# A nanobody against ribosomal protein uS8 from Fokinia

The starting design was a 117-residue nanobody modelled against uS8, a protein of the small ribosomal subunit, from Fokinia. All structures and binding effects described here were computed, and none was measured in an experiment.

Target sequence: MSLNSIFCDSITRIRNACMVKRDFTILQYSKLLVNLLNLLKTEGYIEGFEIFEERKGVRFIKVTLKYYHSQSVIKKIGVVSRPGCKVYTGADRIPRYMDGLGTVILSTPKGLLPDREAREMKVGGEVLAVVL

Starting nanobody: QVQLQESGGGLVQAGGSLRLSCAASGSTDSILNMGWYRQAPGKQRELVAVIAFELTRYADSVKGRFTISRDNAKNTVYLQMDSLRPEDTAVYYCNAFTFDNIVNGYWGQGTQVTVSS

In silico complex, binder last:
């Protein structure tokens, strides 16, 4: 499974798990996913995550999902940039989702950043995903 | 591709009301949010209101006077503008951001709202 396929599949797993109100979901390990999950945790969309090995060299990520008044904190999560249809933005045109209520996730030369931080650091990049 | 068509602008006395409509057509399944922005002469375009699902957000200057709503069956958003003031005079633009056009978004042609004192 390619890194892009793991990323897209993981976003789908998170969305589906939130829809059926599971306590957690299990993802395949990737460094990109760890960076995404750190961002989601810092932005308050998930409770947290932990990496574990089922056996030597086979790593997974357990993501603990977040709820408020029995409703998922994540209302929408989706992939923007896809193979064959990449989406880029310059530092001066970083999009806002719901005027800042949502988060736009960018891959930048300074790492994986939410739109708020990318704007502060004046860097553009590839628009990977959105969360609301 | 998404096309947006505004209607409902016009001339109104201060304290009056107007209701703007914005109908979306085309690839509307890709829409992430819709909203209204306005631009007065010599000023920058500013947010008025945005809506996605049941979540709404308003500019402070219109909060309590303007209401954004959505009719999902018609792919139409509305802006009910009550207690209008002369400083609300502007061209009002409907906007939609989509997965395939999140950076620039789609914009309507604009509708003029003029509030006389």
């Amino acid at each position: 499974m390619s890194l892009n396929s793991i990323f897209c599949d993981s976003i789908t797993r998170i969305r589906n798990a939130c829809m059926v109100k599971r306590d957690f979901t299990i993802l395949q390990y990737s460094k990109l996913l760890v960076n995404l999950l750190n961002l989601l945790k810092t932005e308050g969309y998930i409770e947290g995550f932990e990496i574990f090995e089922e056996r030597k060299g086979v790593r997974f990520i357990k993501v603990t999902l977040k709820y408020y008044h029995s409703q998922s904190v994540i209302k929408k999560i989706g992939v923007v940039s896809r193979p064959g249809c990449k989406v880029y933005t310059g530092a001066d045109r970083i999009p806002r989702y719901m005027d800042g209520l949502g988060t736009v996730i960018l891959s930048t030369p300074k790492g994986l950043l939410p739109d708020r931080e990318a704007r502060e650091m004046k860097v553009g990049g590839e628009v990977l995903a959105v969360v609301l | 591709q998404v096309q947006l068509q505004e209607s409902g602008g016009g001339l109104v006395q201060a304290g009056g009301s107007l209701r703007l409509s914005c109908a979306a057509s085309g690839s509307t399944d890709s829409i992430l949010n819709m909203g209204w922005y306005r631009q007065a002469p010599g000023k920058q375009r500013e947010l008025v209101a945005v809506i996605a699902f049941e979540l709404t957000r308003y500019a402070d200057s219109v909060k309590g006077r303007f209401t954004i709503s959505r009719d999902n069956a018609k792919n139409t958003v509305y802006l009910q503008m009550d207690s209008l003031r002369p400083e609300d005079t502007a061209v009002y633009y409907c906007n939609a951001f989509t997965f395939d056009n999140i950076v620039n978004g789609y914009w309507g042609q604009g509708t003029q709202v003029t509030v006389s004192s």

Residues are numbered sequentially along each chain, without an antibody numbering scheme.

All three binding loops met the target. In CDR1, Leu32 lay against target Tyr97 and Val130, and Asn33 against target Tyr97 and Met98. In CDR2, Val50 and Ala52 touched target Met98, while Phe53 and Leu55 met target Leu132. Binder Arg57 and the framework residue Leu47 reached target Asp99. In CDR3, Phe99 rested on the target's Lys76, Gly78, Val79 and Val80, and Ile102 on its Pro95.

Each round tested one replacement in the working design, the best design up to that point.

## CDR1 and CDR2 around target Tyr97, Met98 and Asp99

Round 1 made the replacement A52Y, where the binder's small alanine touched target Met98. The predicted result was a large impairment of binding. The variant could not be placed reliably on the target, perhaps because the space beside Met98 had no room for an aromatic ring.

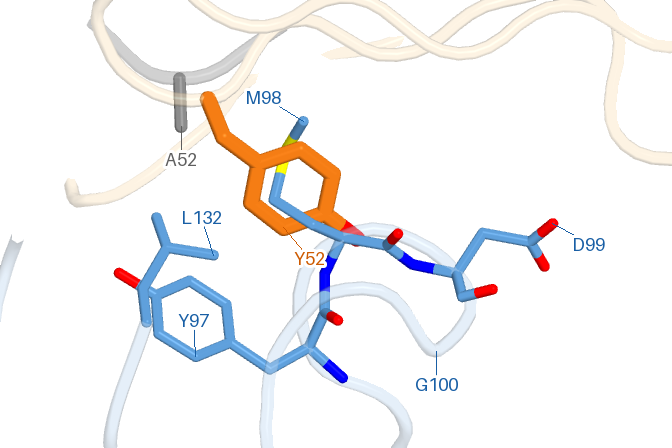
A52Y, laid onto the earlier design's pose near target Tyr97, Met98 and Asp99, with the old side chain gray, the new one orange and target residues blue. Throughout, dashed lines are the polar contacts of just the one model drawn; the description keeps to bonds found in a majority of the models.

Round 2 tested L32R at the binder leucine lying against target Tyr97 and Val130. Relative to the working design, this variant was predicted to bind far worse. No dependable pose emerged. Arginine was probably a poor match for a largely nonpolar patch that leucine had fitted.

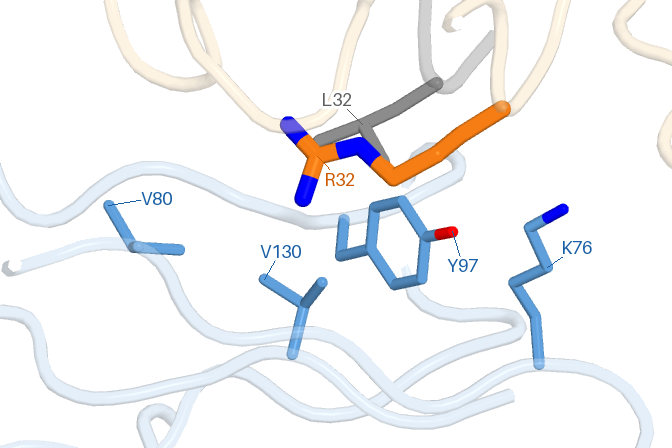
L32R with target Lys76, Val80, Tyr97 and Val130.

Round 3 introduced R57K, where the binder's arginine formed a salt bridge with target Asp99. Computed binding came out stronger, and R57K was carried forward. Lysine kept the salt bridge, added a hydrogen bond to the Asp99 backbone and touched target Leu101. Its compact amino group may have fitted this loop better than the broad guanidinium group of arginine.

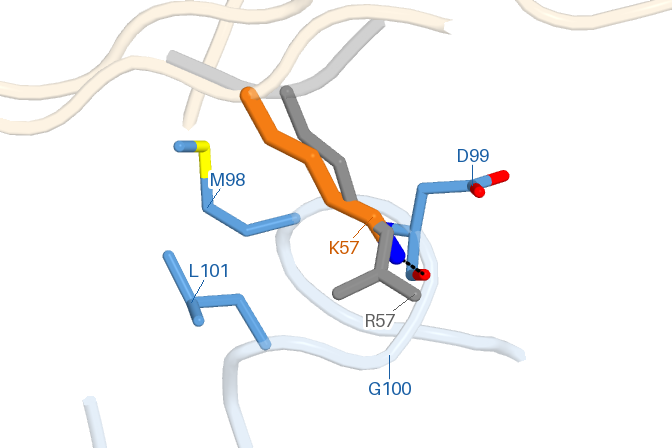
R57K with target Met98, Asp99, Gly100 and Leu101.

In round 4, N33L replaced the binder asparagine beside target Tyr97 and Met98. The binder ended up with much poorer predicted binding. Its pose shifted, leaving the leucine only grazing target Val80, Arg82 and Cys85. Binder Val50 and Ala52 lost target Met98, and binder Leu47 lost target Asp99. The original seating apparently depended on the size or polarity of asparagine.

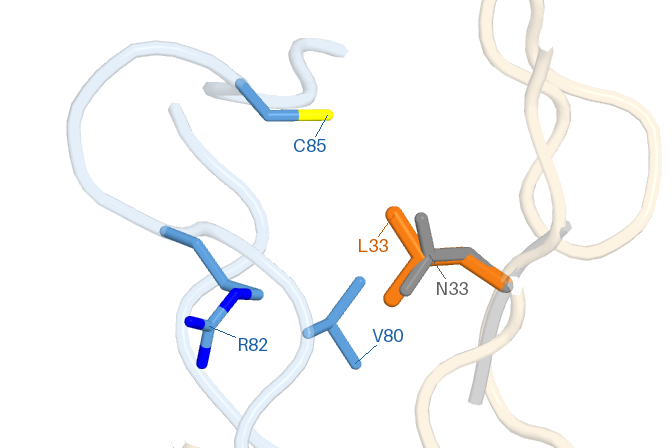
N33L near target Val80, Arg82 and Cys85, with the old binder laid onto the new pose.

Round 5 tried L55R at a binder leucine that touched target Leu132. This was expected to leave the binder holding the target far less tightly. The arginine lay against target Leu101 instead. The backbone of binder Asp29 and Ile31 gained hydrogen bonds to target Lys76, but binder Leu32 moved from target Tyr97 to Leu132, and binder Asn33 and Ala52 left target Met98. Giving up the leucine pairing seems to have unsettled both loops.

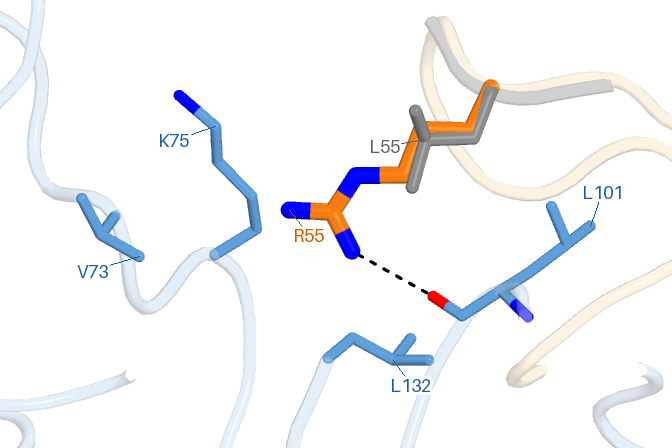
L55R near target Lys75, Leu101 and Leu132, with the old binder laid onto the new pose.

Round 6 made L32V, again at the binder position facing target Tyr97 and Val130. Against the working design, it lost heavily on predicted binding, and its placement was uncertain. Valine is nonpolar but shorter and branched nearer the backbone, so the site probably required leucine's reach and shape as well as its hydrophobicity.

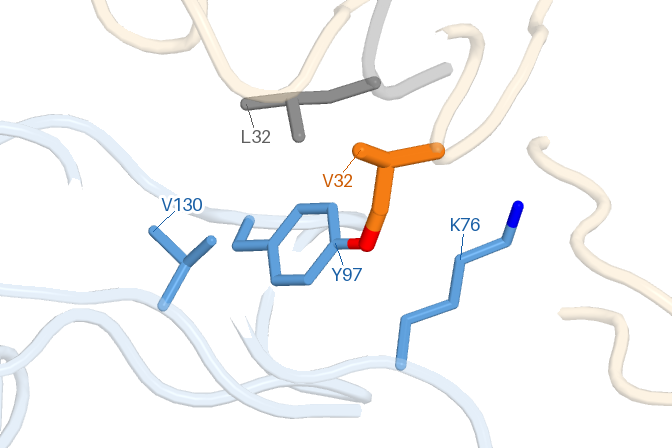
L32V with target Lys76, Tyr97 and Val130.

## CDR3 and the border of target Met98

In round 7 the binder was changed by V103L, at a valine touching target Thr89. A large enhancement of binding was predicted, and V103L joined the working design. Leucine kept Thr89 and also reached target Val87 and Pro95, probably covering nonpolar surface beyond the reach of valine. Elsewhere, binder Leu32 gained target Lys76, binder Phe53 gained target Lys75, and binder Asn33 formed a hydrogen bond to the backbone of target Met98. Binder Phe99 and Ile102 gave up target Val79 and Pro95, respectively.

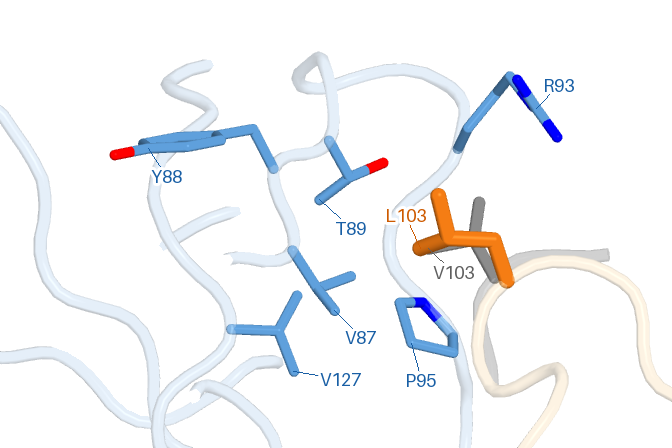
V103L with target Val87, Thr89, Pro95 and Val127.

Round 8 tested I51S at a CDR2 isoleucine that only brushed target Met98. The variant was modelled as binding far worse than the working design. Serine brushed Met98 too, so the direct contact did not explain the result. However, the Asn33 hydrogen bond disappeared, as did the contacts of binder Phe53 with target Lys75 and binder Leu103 with target Thr89. Isoleucine may have supported the loop from within the nanobody.

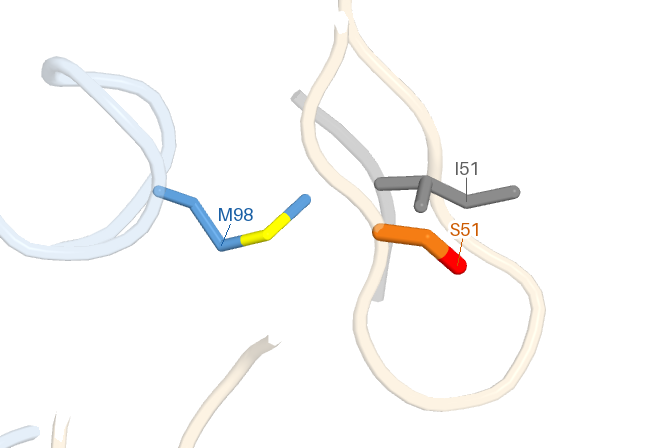
I51S with target Met98.

Round 9 introduced I102T, where the binder's isoleucine now rested on target Val80. Predicted binding came out much weaker. The nanobody adopted a different pose, in which the threonine hydrogen-bonded to target Thr12 and, through its backbone, to target Arg82. These bonds evidently did not compensate for the original nonpolar fit.

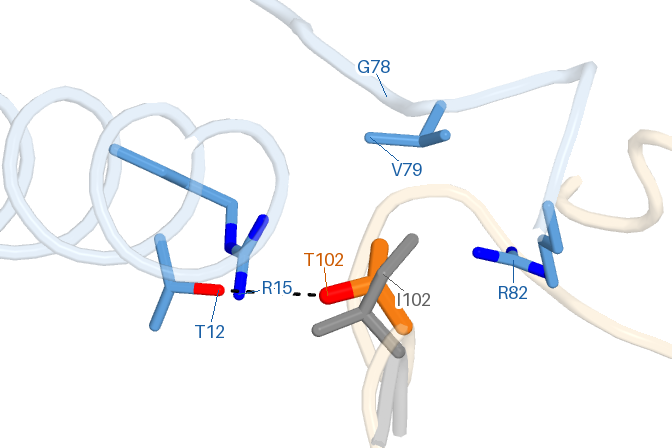
I102T near target Thr12, Arg15 and Arg82, with the old binder laid onto the new pose.

Round 10 made F97Y at the binder phenylalanine lying along target Pro95, Arg96 and Tyr97. The variant ended up binding far worse in the prediction. The new tyrosine held no consistent target contact. Binder Phe99 regained target Val79 but lost Val80, and binder Ile102 regained target Pro95. The Asn33 hydrogen bond and the contact of binder Leu32 with target Lys76 were lost. The added hydroxyl was probably too bulky or too polar for this site.

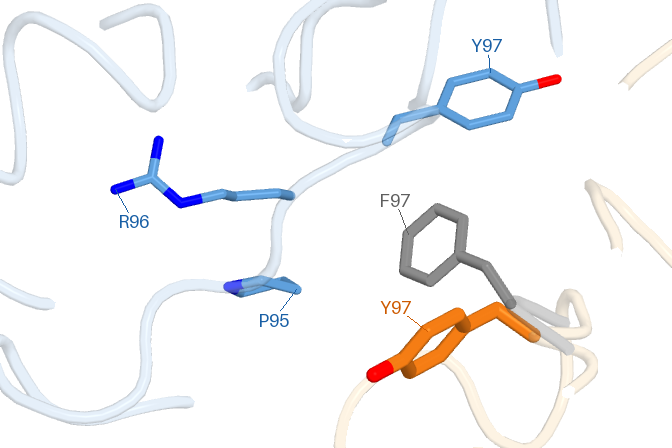
F97Y with target Pro95, Arg96 and Tyr97.

Round 11 tried F97L at the same phenylalanine, with the same three target neighbours. This was predicted to leave the binder gripping more tightly, and F97L was kept. Leucine touched only target Tyr97, and the Asn33 hydrogen bond was lost. However, the backbone of binder Leu32 gained a hydrogen bond to target Tyr97, while binder Phe99 and Ile102 recovered target Val79 and Pro95. A smaller nonpolar side chain may have let its neighbours settle closer.

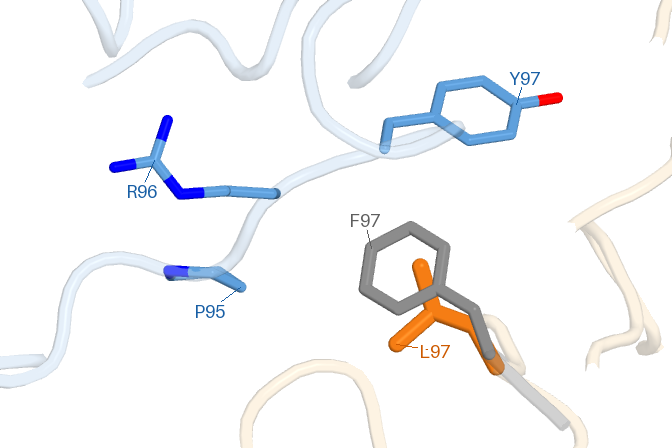
F97L with target Pro95, Arg96 and Tyr97.

In round 12, F99W replaced the binder ring resting on target Lys76, Gly78, Val79, Val80 and Val130. Against the working design, it lost on computed binding. Tryptophan touched the same residues, but the backbone hydrogen bond from binder Leu32 to target Tyr97 disappeared. The larger ring may have nudged CDR1 aside without reaching any new partner.

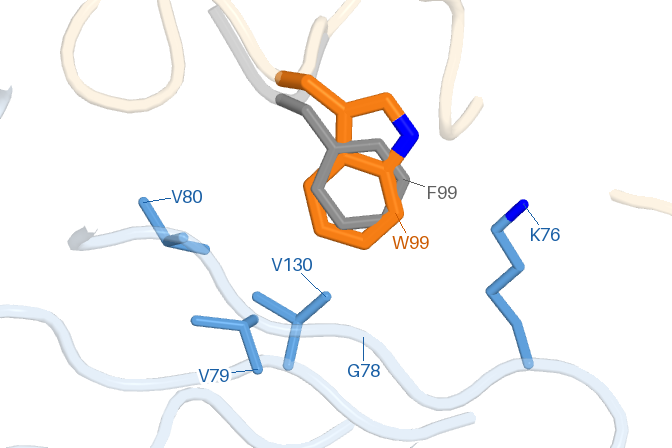
F99W with target Lys76, Gly78, Val79, Val80 and Val130.

## The binder residues facing target Tyr97

Round 13 changed the binder by L32D. The leucine now touched target Lys76, Tyr97 and Val130, besides making its backbone hydrogen bond. A severe impairment of binding was predicted, and no trustworthy pose was found. Despite the nearby lysine, a short, charged side chain probably could not substitute for leucine's nonpolar fit, consistent with the arginine and valine results.

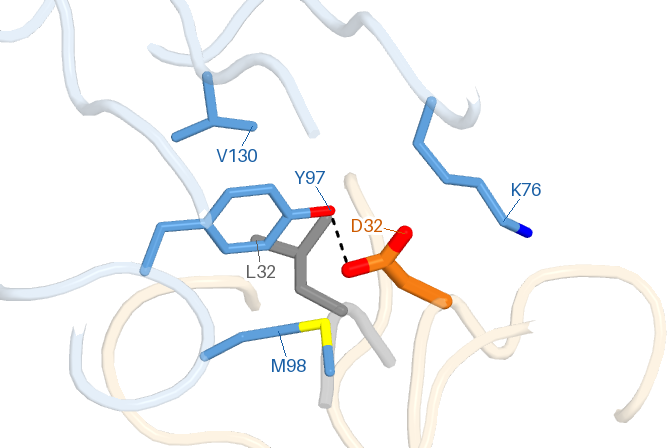
L32D with target Lys76, Tyr97, Met98 and Val130.

Round 14 tested L97H at the binder leucine touching target Tyr97. Relative to the working design, the variant was expected to bind far worse. Its position on the target remained unresolved. Histidine, like tyrosine, carries a polar group, so the position appeared to prefer purely nonpolar side chains.

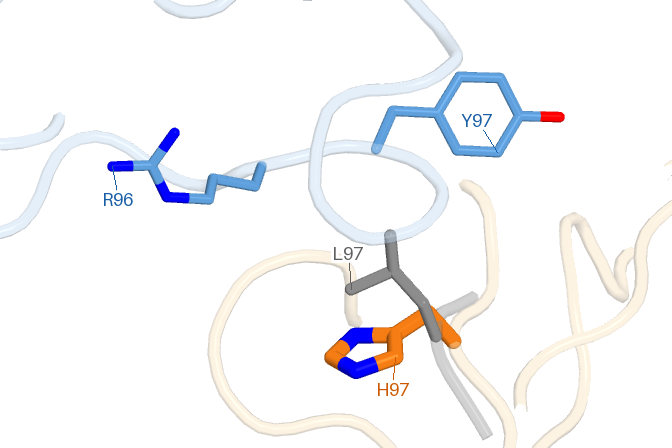
L97H with target Arg96 and Tyr97.

Round 15 applied N33L to the updated working design, in which the asparagine still met target Tyr97 and Met98. Modelled binding came out much weaker. This time leucine kept both neighbours, but binder Leu32 lost its contact and hydrogen bond with target Tyr97 and met target Leu132. Binder Leu47 left target Asp99, while the backbone of binder Asp29 and Ile31 bonded to target Lys76. Leucine at position 33 again seemed to disturb the seating of its neighbours.

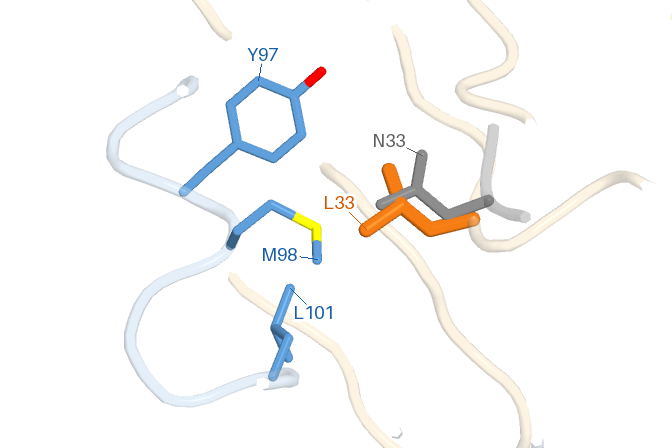
N33L with target Tyr97, Met98 and Leu101.

Round 16 made N33P at that same asparagine beside target Tyr97 and Met98. The binder ended up with far poorer predicted binding and no well-defined pose. Proline, like leucine, lacks the polar amide of asparagine, and its ring may also have distorted CDR1.

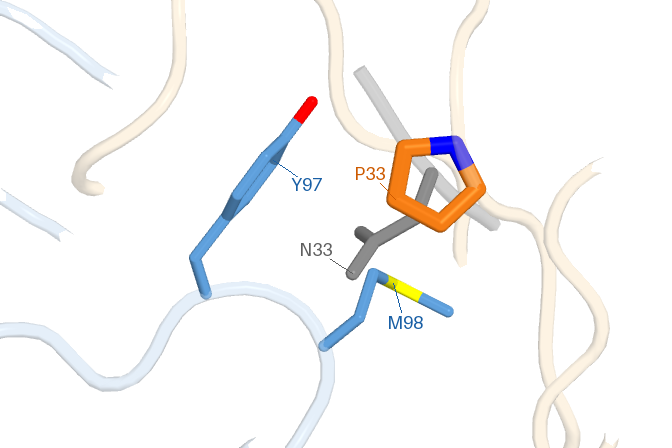
N33P with target Tyr97 and Met98.

## The assembled interface

The best design overall carried R57K+F97L+V103L. It was predicted to bind far better than the start, with a confidently modelled interface that also included a salt bridge between binder Glu54 and target Lys75.

Final nanobody: QVQLQESGGGLVQAGGSLRLSCAASGSTDSILNMGWYRQAPGKQRELVAVIAFELTKYADSVKGRFTISRDNAKNTVYLQMDSLRPEDTAVYYCNALTFDNILNGYWGQGTQVTVSS

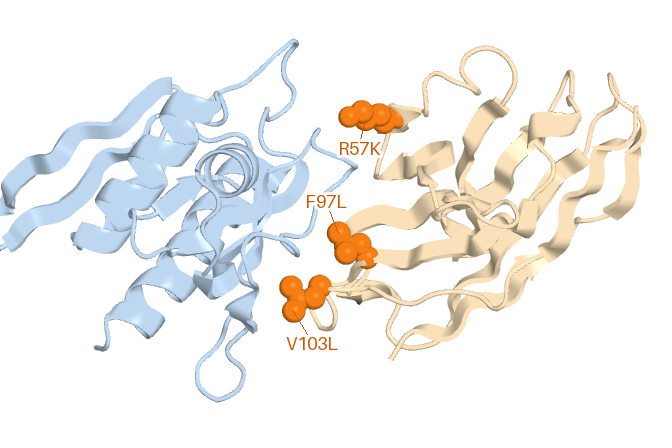
The final complex, with the target pale blue, the binder pale orange and the side chains that differ from the start shown as orange spheres.

The predictions favored closely fitted nonpolar side chains over most of this surface. Target Tyr97 was best served by leucines at binder positions 32 and 97, with asparagine at 33. Around target Met98, binder Ala52 was preferred to tyrosine and Ile51 to serine. Binder Leu55 suited target Leu132, Phe99 suited the stretch from target Lys76 to Val80, and Ile102 suited target Val80 and Pro95. The largest predicted gain came from leucine at binder position 103, spanning target Val87, Thr89 and Pro95. At target Asp99, lysine at binder position 57 was favored over arginine.

The predictions argued against charge at binder positions 32 and 55, polar groups at 51, 97 and 102, and added bulk at 52 and 99. They also disfavored shortening Leu32 to valine and exchanging Asn33 for leucine or proline.